Nanobody mutants against a Dothideomycetes EthD domain-containing protein

A leucine on one of the target's strands lay at the middle of the site, with a proline-containing loop on one side and a patch of neighbouring strands on the other. The target was an EthD domain-containing protein from Dothideomycetes, and the binder was a nanobody of 113 residues. All structures and effects described here were computed from models of the complex, and none was measured.

Target sequence: MPVIYTVLYPKGSVFDADYYANKHMPMALDLLPESLLGYKVYSFPDDAPFAIQCDTEFVSDEAFAGWKDGEVGKKLLEDLKKFSTEAPVIMRRTQLASST

Starting nanobody sequence: QVQLQESGGGLVQAGGSLRLSCAASGNIFSISGMGWYRQAPGKEREFVAAITRRGKPYYADSVKGRFTISRDNAKNTVYLQMNSLKPEDTAVYYCASAFGDYWGQGTQVTVSS

The two are predicted to dock like this:
């Protein structure tokens, strides 16, 4: 069952949104070709509590965990230094309702 | 603008086989994994199979070993080979991109006993 994990970068981040959207996330997709189905990146106004949100859809919770604790996770964490001064908060989400 | 179109549905006897196709317009296959879902009358839509951009498949337990998902990136098409069909496989089958952003109109599969 595919699952969505939401990644949030806090307002205190000095954040390079162009690098994140055009370099980091395409690299993540290429490094996770067997687990990551897709991603969406959103920016927020400067007065919001977060700078960036990225939604990621994984094929399973196990596939997400395998990435987070493995060699790909280490590479993505090292790449974090190129676009953010702060680590993200990552949360699994479940849709409770939709008008559509 | 992305459009997804299913084909290959029909009536088949139990134990038979069908191959569903889902053709995509646009460049969705280069940026998204793809999936198959199904909905039987009076039931919620359920996950059947997904395939990553690189072709790694995942299956619901109810179809594992009987169904095979595959993709042909040159043709922008994803396939669902359905073998050993059972009456309980009767449903409308939908293909979808990641996040459910784009859905096909569905193709009916009916398995008679």
């Amino acid at each position: 069952m595919p699952v969505i994990y939401t990644v949030l970068y806090p307002k205190g981040s000095v954040f390079d949104a162009d690098y994140y959207a055009n370099k980091h996330m395409p690299m993540a997709l290429d490094l996770l070709p067997e687990s990551l189905l897709g991603y969406k990146v959103y920016s927020f106004p400067d007065d919001a509590p977060f700078a960036i949100q990225c939604d990621t859809e994984f094929v399973s919770d196990e596939a997400f965990a395998g990435w987070k604790d493995g060699e790909v996770g280490k590479k993505l964490l090292e790449d974090l230094k190129k676009f953010s001064t702060e680590a993200p908060v990552i949360m699994r989400r479940t849709q409770l309702a939709s008008s559509t | 603008q992305v459009q997804l179109q299913e084909s290959g549905g029909g009536l088949v006897q139990a134990g038979g086989s069908l191959r569903l196709s889902c053709a995509a317009s646009g460049n969705i296959f280069s940026i998204s994994g793809m999936g198959w879902y199904r909905q039987a009358p009076g039931k919620e839509r359920e996950f059947v199979a997904a395939i990553t951009r690189r072709g790694k498949p995942y299956y619901a337990d109810s179809v594992k070993g009987r169904f095979t998902i595959s993709r042909d990136n040159a043709k922008n098409t994803v396939y669902l080979q359905m073998n050993s069909l059972k009456p309980e496989d009767t449903a409308v089958y939908y293909c979808a991109s990641a996040f459910g952003d784009y859905w096909g109109q569905g193709t009916q599969v009916t398995v008679s006993s």

Numbering is sequential along each chain and follows no antibody scheme. In the starting model, the central leucine, target L37, made a backbone hydrogen bond with binder G33 in CDR1 and touched binder A98 in CDR3. CDR2 lay along the target's P33 and E34 and reached its L29, D30 and V59. Binder F99 rested against the strands, binder D101 paired with target K40, and framework F47 met the target's M1 and P2. Each mutant was made from the best design so far, called the baseline, and compared with it.

1. T52->I in CDR2 was predicted to bind far more weakly. The threonine had hydrogen-bonded to the backbone of target P33 and lain against P33 and E34, whereas the mutant could not be placed reliably. Isoleucine keeps the branched shape but is larger and has no hydroxyl, so either crowding or the missing bond may have been responsible.

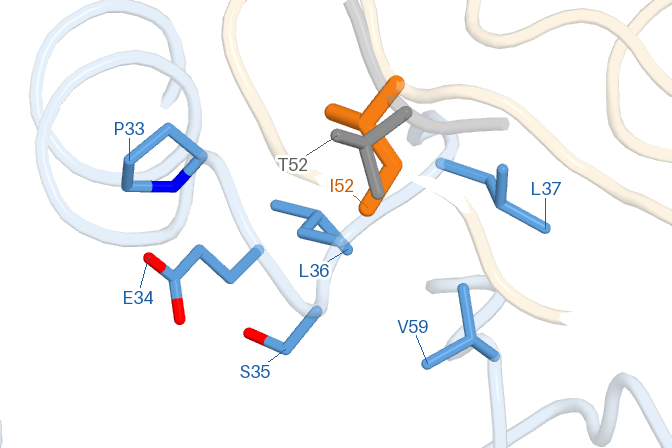
T52->I near target P33, E34, S35 and L37, with the old side chain gray, the new one orange and the target's residues blue. Here and below, any dashes link polar atoms that lie close in one sampled model; the text goes by what most predictions agree on, which may be fewer bonds.

2. With K56->G in CDR2, predicted affinity increased. The lysine's salt bridge to target E34 disappeared, and the glycine only grazed that loop. Binder R53 also lost its hydrogen bond to the backbone of target L29, but binder A50 reached target L37 and binder T52 reached target S35. Removing the long side chain may have let CDR2 settle closer, outweighing the lost polar contacts. This mutant became the baseline.

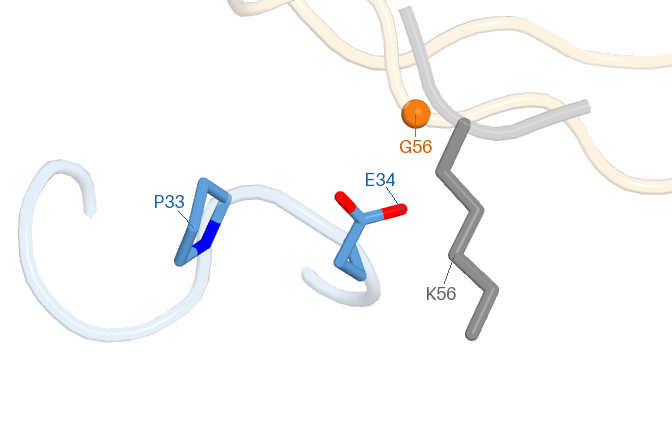
K56->G beside target P33 and E34.

3. Y58->H in CDR2 together with A98->V in CDR3 was predicted to be neutral. The tyrosine had lain against target V59 and S60; histidine gave up S60 but hydrogen-bonded to the V59 backbone. Valine kept the alanine's contact with target L37 and added E57, while binder T52 also met L37. The added contacts brought no net gain, and neither mutation was kept.

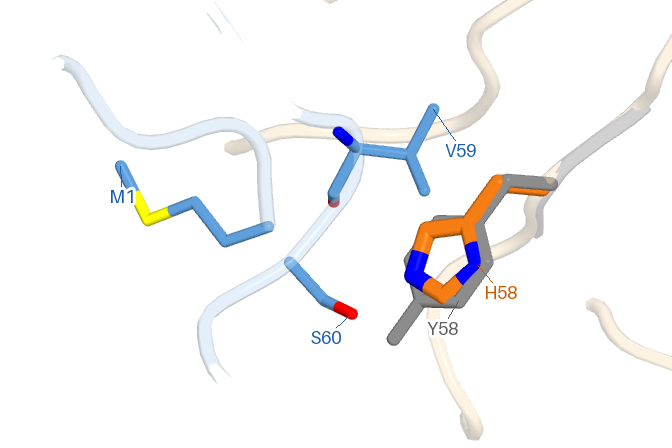
Y58->H among target M1, V59 and S60.

4. F99->L in CDR3 scored below the baseline. The phenylalanine had touched target I4, G38, Y39, K40, D55, T56 and E57, with a backbone hydrogen bond to E57. Leucine retained the bond but lost G38 and T56, suggesting that it covered the patch less fully than a flat ring. CDR2 also shifted, regaining the bond to target L29 and touching E34 through binder R54, but losing contacts made by binder A50 and T52.

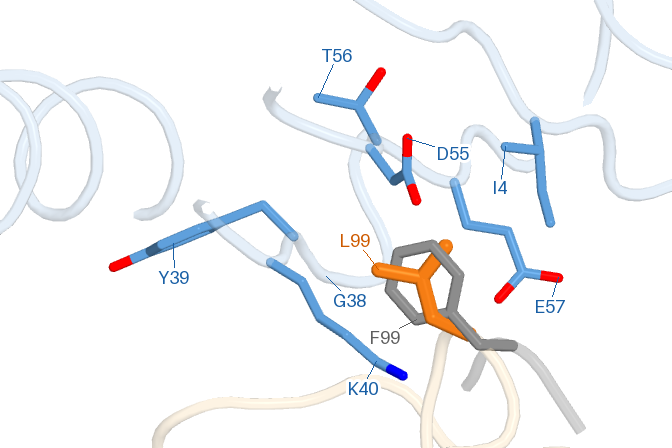
F99->L against target I4, G38, Y39, K40, D55, T56 and E57.

5. G33->E in CDR1 was predicted to be strongly deleterious. The glutamate touched target L37, but the glycine's backbone hydrogen bond to that residue was gone. So were the contacts of binder A50 with target L37 and binder T52 with target S35. A side chain here probably held the two backbones apart, and it also set a charge against a hydrophobic residue.

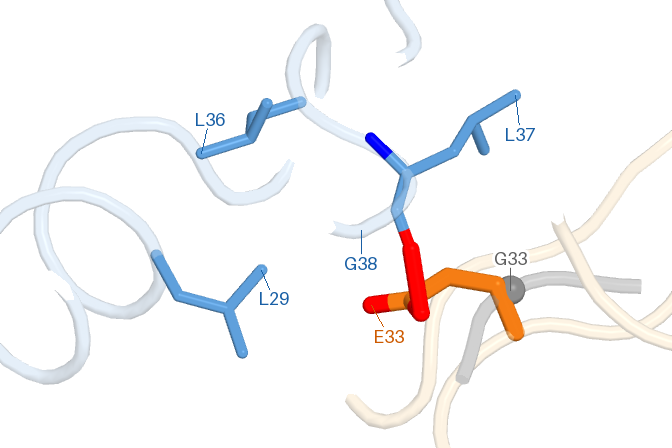
G33->E near target L29, L36, L37 and G38.

6. When P57->I in CDR2 was combined with D101->N in CDR3, predicted affinity fell steeply. The proline had hardly contacted target E34, while the aspartate had formed a salt bridge with target K40. No dependable complex emerged for the mutant. Neutralizing the charge or releasing the proline's constraint on the backbone could each have mattered, and the pair did not separate them.

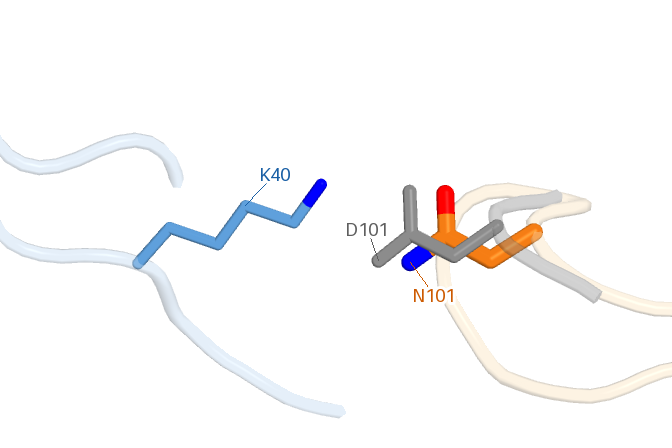
D101->N beside target K40.

7. The CDR2 pair T52->K and G56->M scored far below the baseline. The threonine had fitted along target P33, E34 and S35, bonded to the P33 backbone, and the glycine had only skirted that loop. With both replaced, the binding mode was uncertain. Long side chains may have crowded this close approach, though neither could be blamed individually.

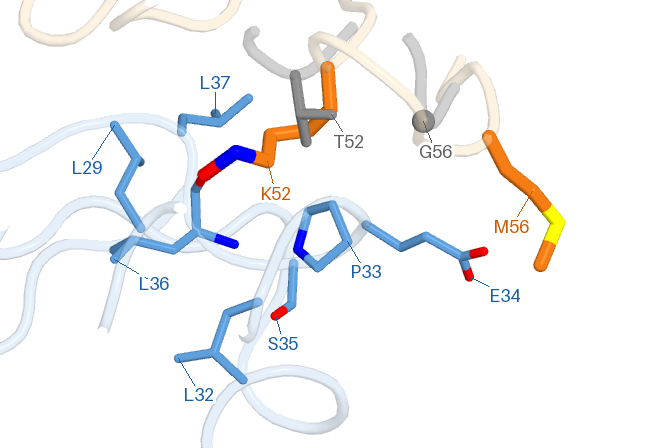
T52->K and G56->M along target P33, E34, S35, L36 and L37.

8. G33->Y in CDR1 with R54->H in CDR2 was predicted to bind much more weakly. The baseline had the glycine bonded to the backbone of target L37 and the arginine against target P33, but the mutant found no convincing position. A bulky ring where the backbones met was a plausible cause, although the histidine's share was unknown.

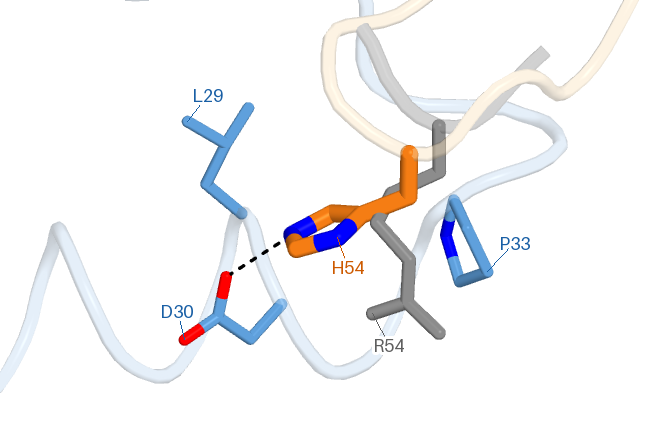
R54->H near target L29, D30 and P33.

9. Predicted affinity decreased with S32->Y in CDR1. The serine had only brushed target L37, and the tyrosine made similarly faint contact with L37 and K40. The ring thus found no substantial surface to cover, but these contacts did not explain the decline.

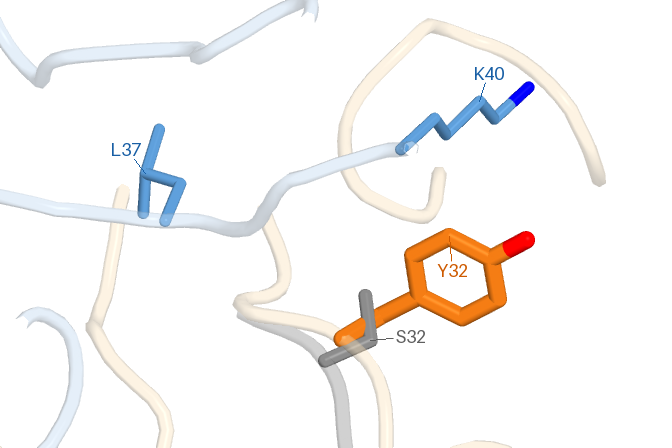
S32->Y near target L37 and K40.

10. G33->V in CDR1 plus I51->L in CDR2 was predicted to be highly deleterious. The glycine had supplied the backbone bond to target L37, which the isoleucine scarcely reached, and the mutant's placement was unreliable. Valine branches right beside the backbone and could have obstructed the pairing, though an effect of the leucine was not excluded.

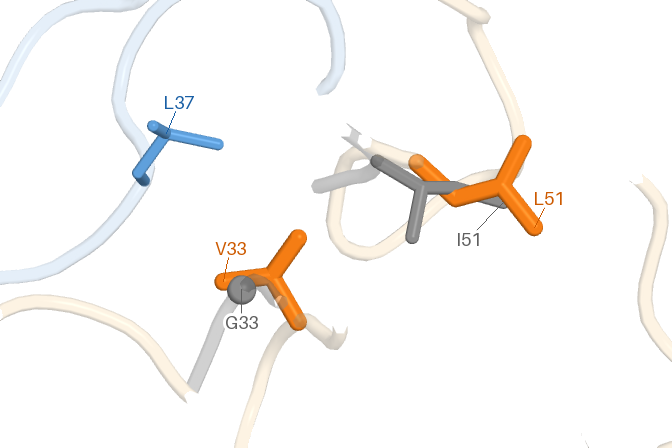
G33->V and I51->L around target L37.

11. For F99->R, predicted affinity dropped sharply. The phenylalanine's broad contact with the target strands gave way to a model with no trustworthy arrangement. Target D55 and E57 might seem to invite a positive charge, but target K40 lay there too, and a flexible, charged side chain was probably a poor substitute for a compact nonpolar ring.

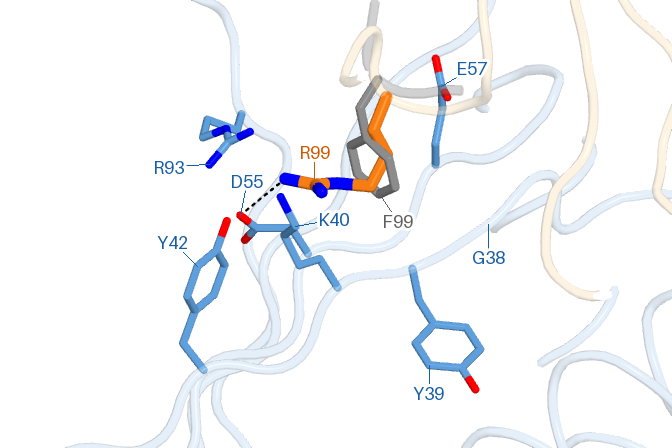
F99->R among target G38, Y39, K40, D55, E57 and R93.

12. F99->W was predicted to bind far more weakly than the baseline. Phenylalanine had nestled between target I4, the stretch from G38 to K40 and the stretch from D55 to E57, whereas the tryptophan mutant could not be positioned with any certainty. Aromatic character alone was not enough, and the fused rings were probably too large.

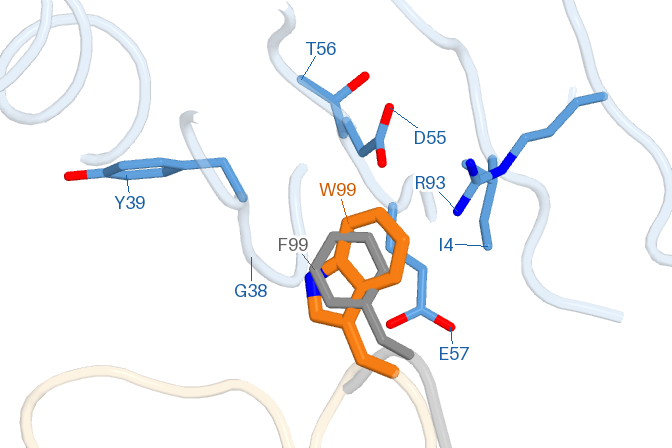
F99->W among target I4, G38, Y39, D55, T56 and E57.

13. Y58->E was predicted to be beneficial. Where tyrosine had touched target V59 and S60, glutamate kept V59, reached M1 and hydrogen-bonded to the M1 backbone. Binder T52 meanwhile traded side-chain contact with target P33 for L37. A carboxylate may suit the start of the target chain, where a free amino group would be positively charged, although that depends on the natural chain beginning there. The mutation joined K56->G in the baseline.

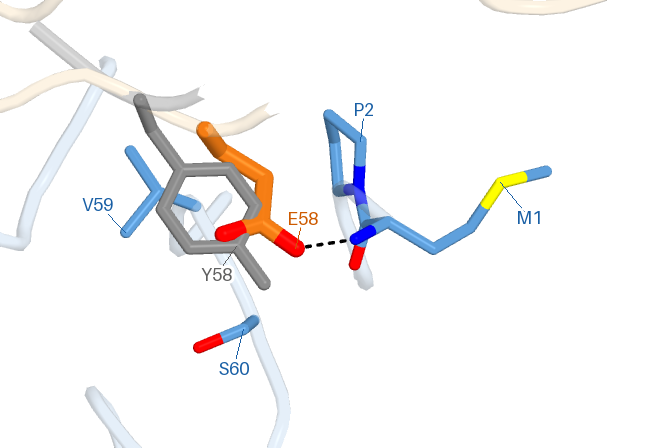
Y58->E beside target M1, P2, V59 and S60.

14. With G33->N and E58->Q together, predicted affinity decreased greatly. The original residues had bonded to the backbones of target L37 and M1, respectively, and the mutant gave no credible docking. It both added a side chain at the tight approach to L37 and removed the charge near M1, so either or both could have contributed.

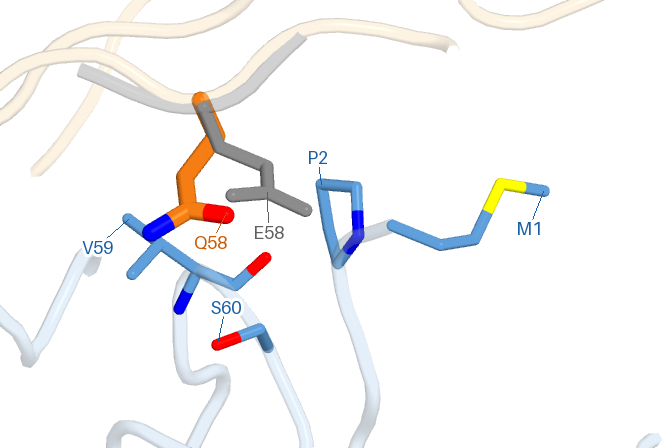
E58->Q near target M1, P2, V59 and S60, with the mutant laid onto the earlier design's pose.

15. S32->N in CDR1 with R54->G in CDR2 was predicted to bind more tightly. Asparagine remained peripheral like the serine, lightly touching target L37 and now L29. The arginine had leaned on target P33, whereas glycine made a backbone-to-backbone hydrogen bond with it. That bond was the more visible explanation, but neither mutation was tested alone. Both were carried into the baseline.

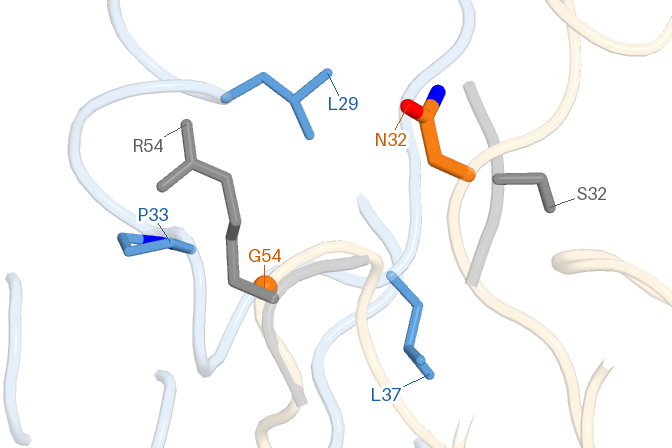
R54->G and S32->N near target L29, P33 and L37.

16. R53->V in CDR2 combined with F99->D in CDR3 scored well below the baseline. Position 53 had only marginal contact with target P33 before and after. Aspartate at 99 retained just target K40, losing the rest of the patch and the backbone bond to E57. A short acid near target D55 and E57 was the likelier cause, though it was not isolated.

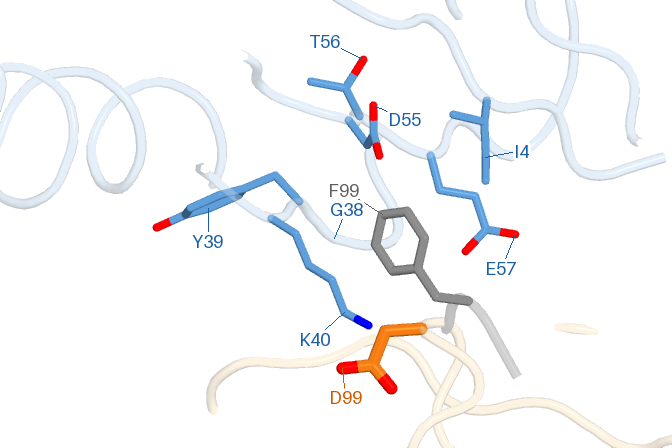
F99->D facing target I4, G38, Y39, K40, D55, T56 and E57.

17. Predicted affinity fell a long way with T52->L and E58->I. Leucine touched the target from P33 through L37 but lacked the threonine's hydrogen bond to P33. Isoleucine kept target V59 and lost M1, including the bond to its backbone, and binder A50 left target L37. Hydrophobic contact apparently did not make up for the polar anchors removed together.

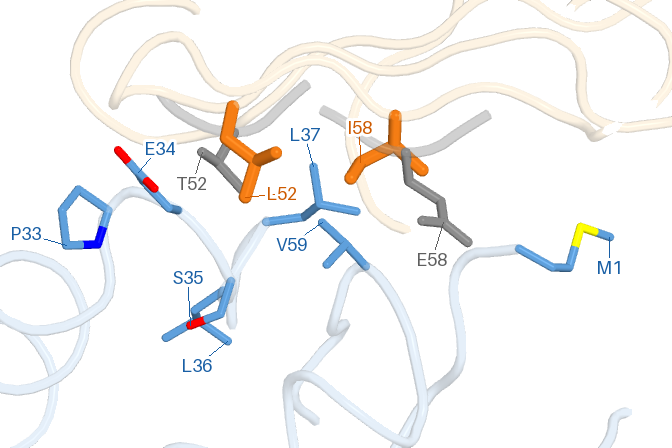
T52->L and E58->I near target M1, P33, E34, S35, L36, L37 and V59.

18. F99->Y was predicted to be strongly deleterious. Tyrosine preserved most of the phenylalanine's contacts and its backbone bond to target E57, and added hydrogen bonds to the backbones of target G38, D55, T56 and E57. The contacts alone did not account for the outcome. Possibly the hydroxyl was wedged into too small a space, at a cost in strain and lost hydration that its bonds could not repay.

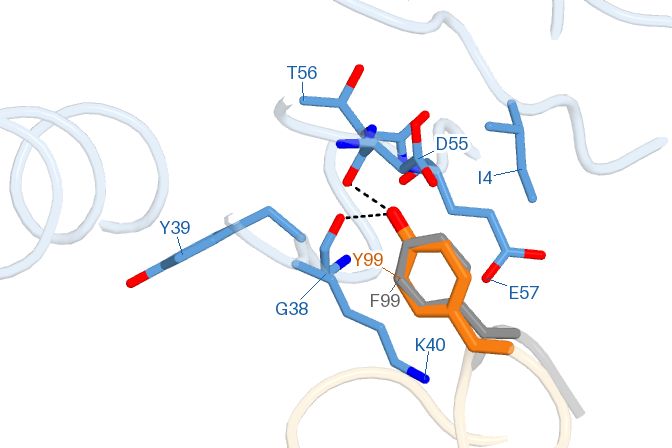
F99->Y against target I4, G38, Y39, K40, D55, T56 and E57.

19. T52->F scored far below the baseline. The threonine had bonded to the backbone of target P33 and fitted against E34, S35, L36 and L37, while the phenylalanine mutant had no well-defined bound position. Like the other replacements here, it was larger and lacked the hydroxyl, consistent with a preference for a small hydrogen-bond donor.

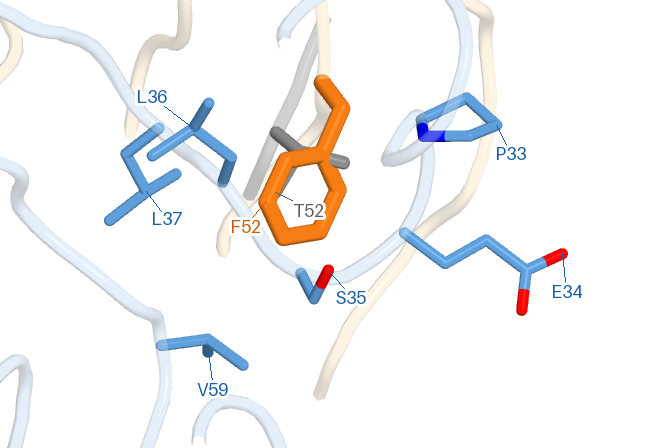
T52->F along target P33, E34, S35, L36 and L37.

The best design overall was mutant 15, which carried S32->N, R54->G, K56->G and Y58->E. It was predicted to bind far more tightly than the starting nanobody, and its interface was modelled with confidence.

Final nanobody sequence: QVQLQESGGGLVQAGGSLRLSCAASGNIFSINGMGWYRQAPGKEREFVAAITRGGGPEYADSVKGRFTISRDNAKNTVYLQMNSLKPEDTAVYYCASAFGDYWGQGTQVTVSS

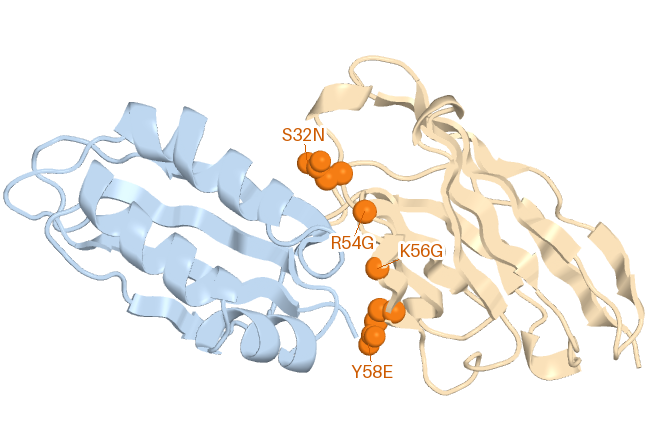
The whole final complex, with the target pale blue, the binder pale orange and the side chains that differ from the start as orange spheres.

The predictions favored a binder that came close to this target's backbone. At target L37, they favored glycine at binder position 33 for the backbone hydrogen bond, with A50 and A98 alongside. On the strand patch formed by target I4, G38 to K40 and D55 to E57, they favored phenylalanine at binder 99, over leucine and by a wide margin over tyrosine, tryptophan and arginine. Binder D101 paired with target K40 next to it, although its contribution was never isolated.

Along the target loop at P33, the predictions favored a small hydroxyl-bearing threonine at binder 52 and glycine at 56. Glycine at 54 added a backbone bond, but was supported only in combination with N32. At the target's N-terminus, they favored glutamate at binder 58, with F47 covering target M1 and P2. The changes to avoid were any side chain at 33, larger residues lacking the hydroxyl at 52, a bulky ring at 32, and added size or polarity at 99, even where the model showed extra hydrogen bonds.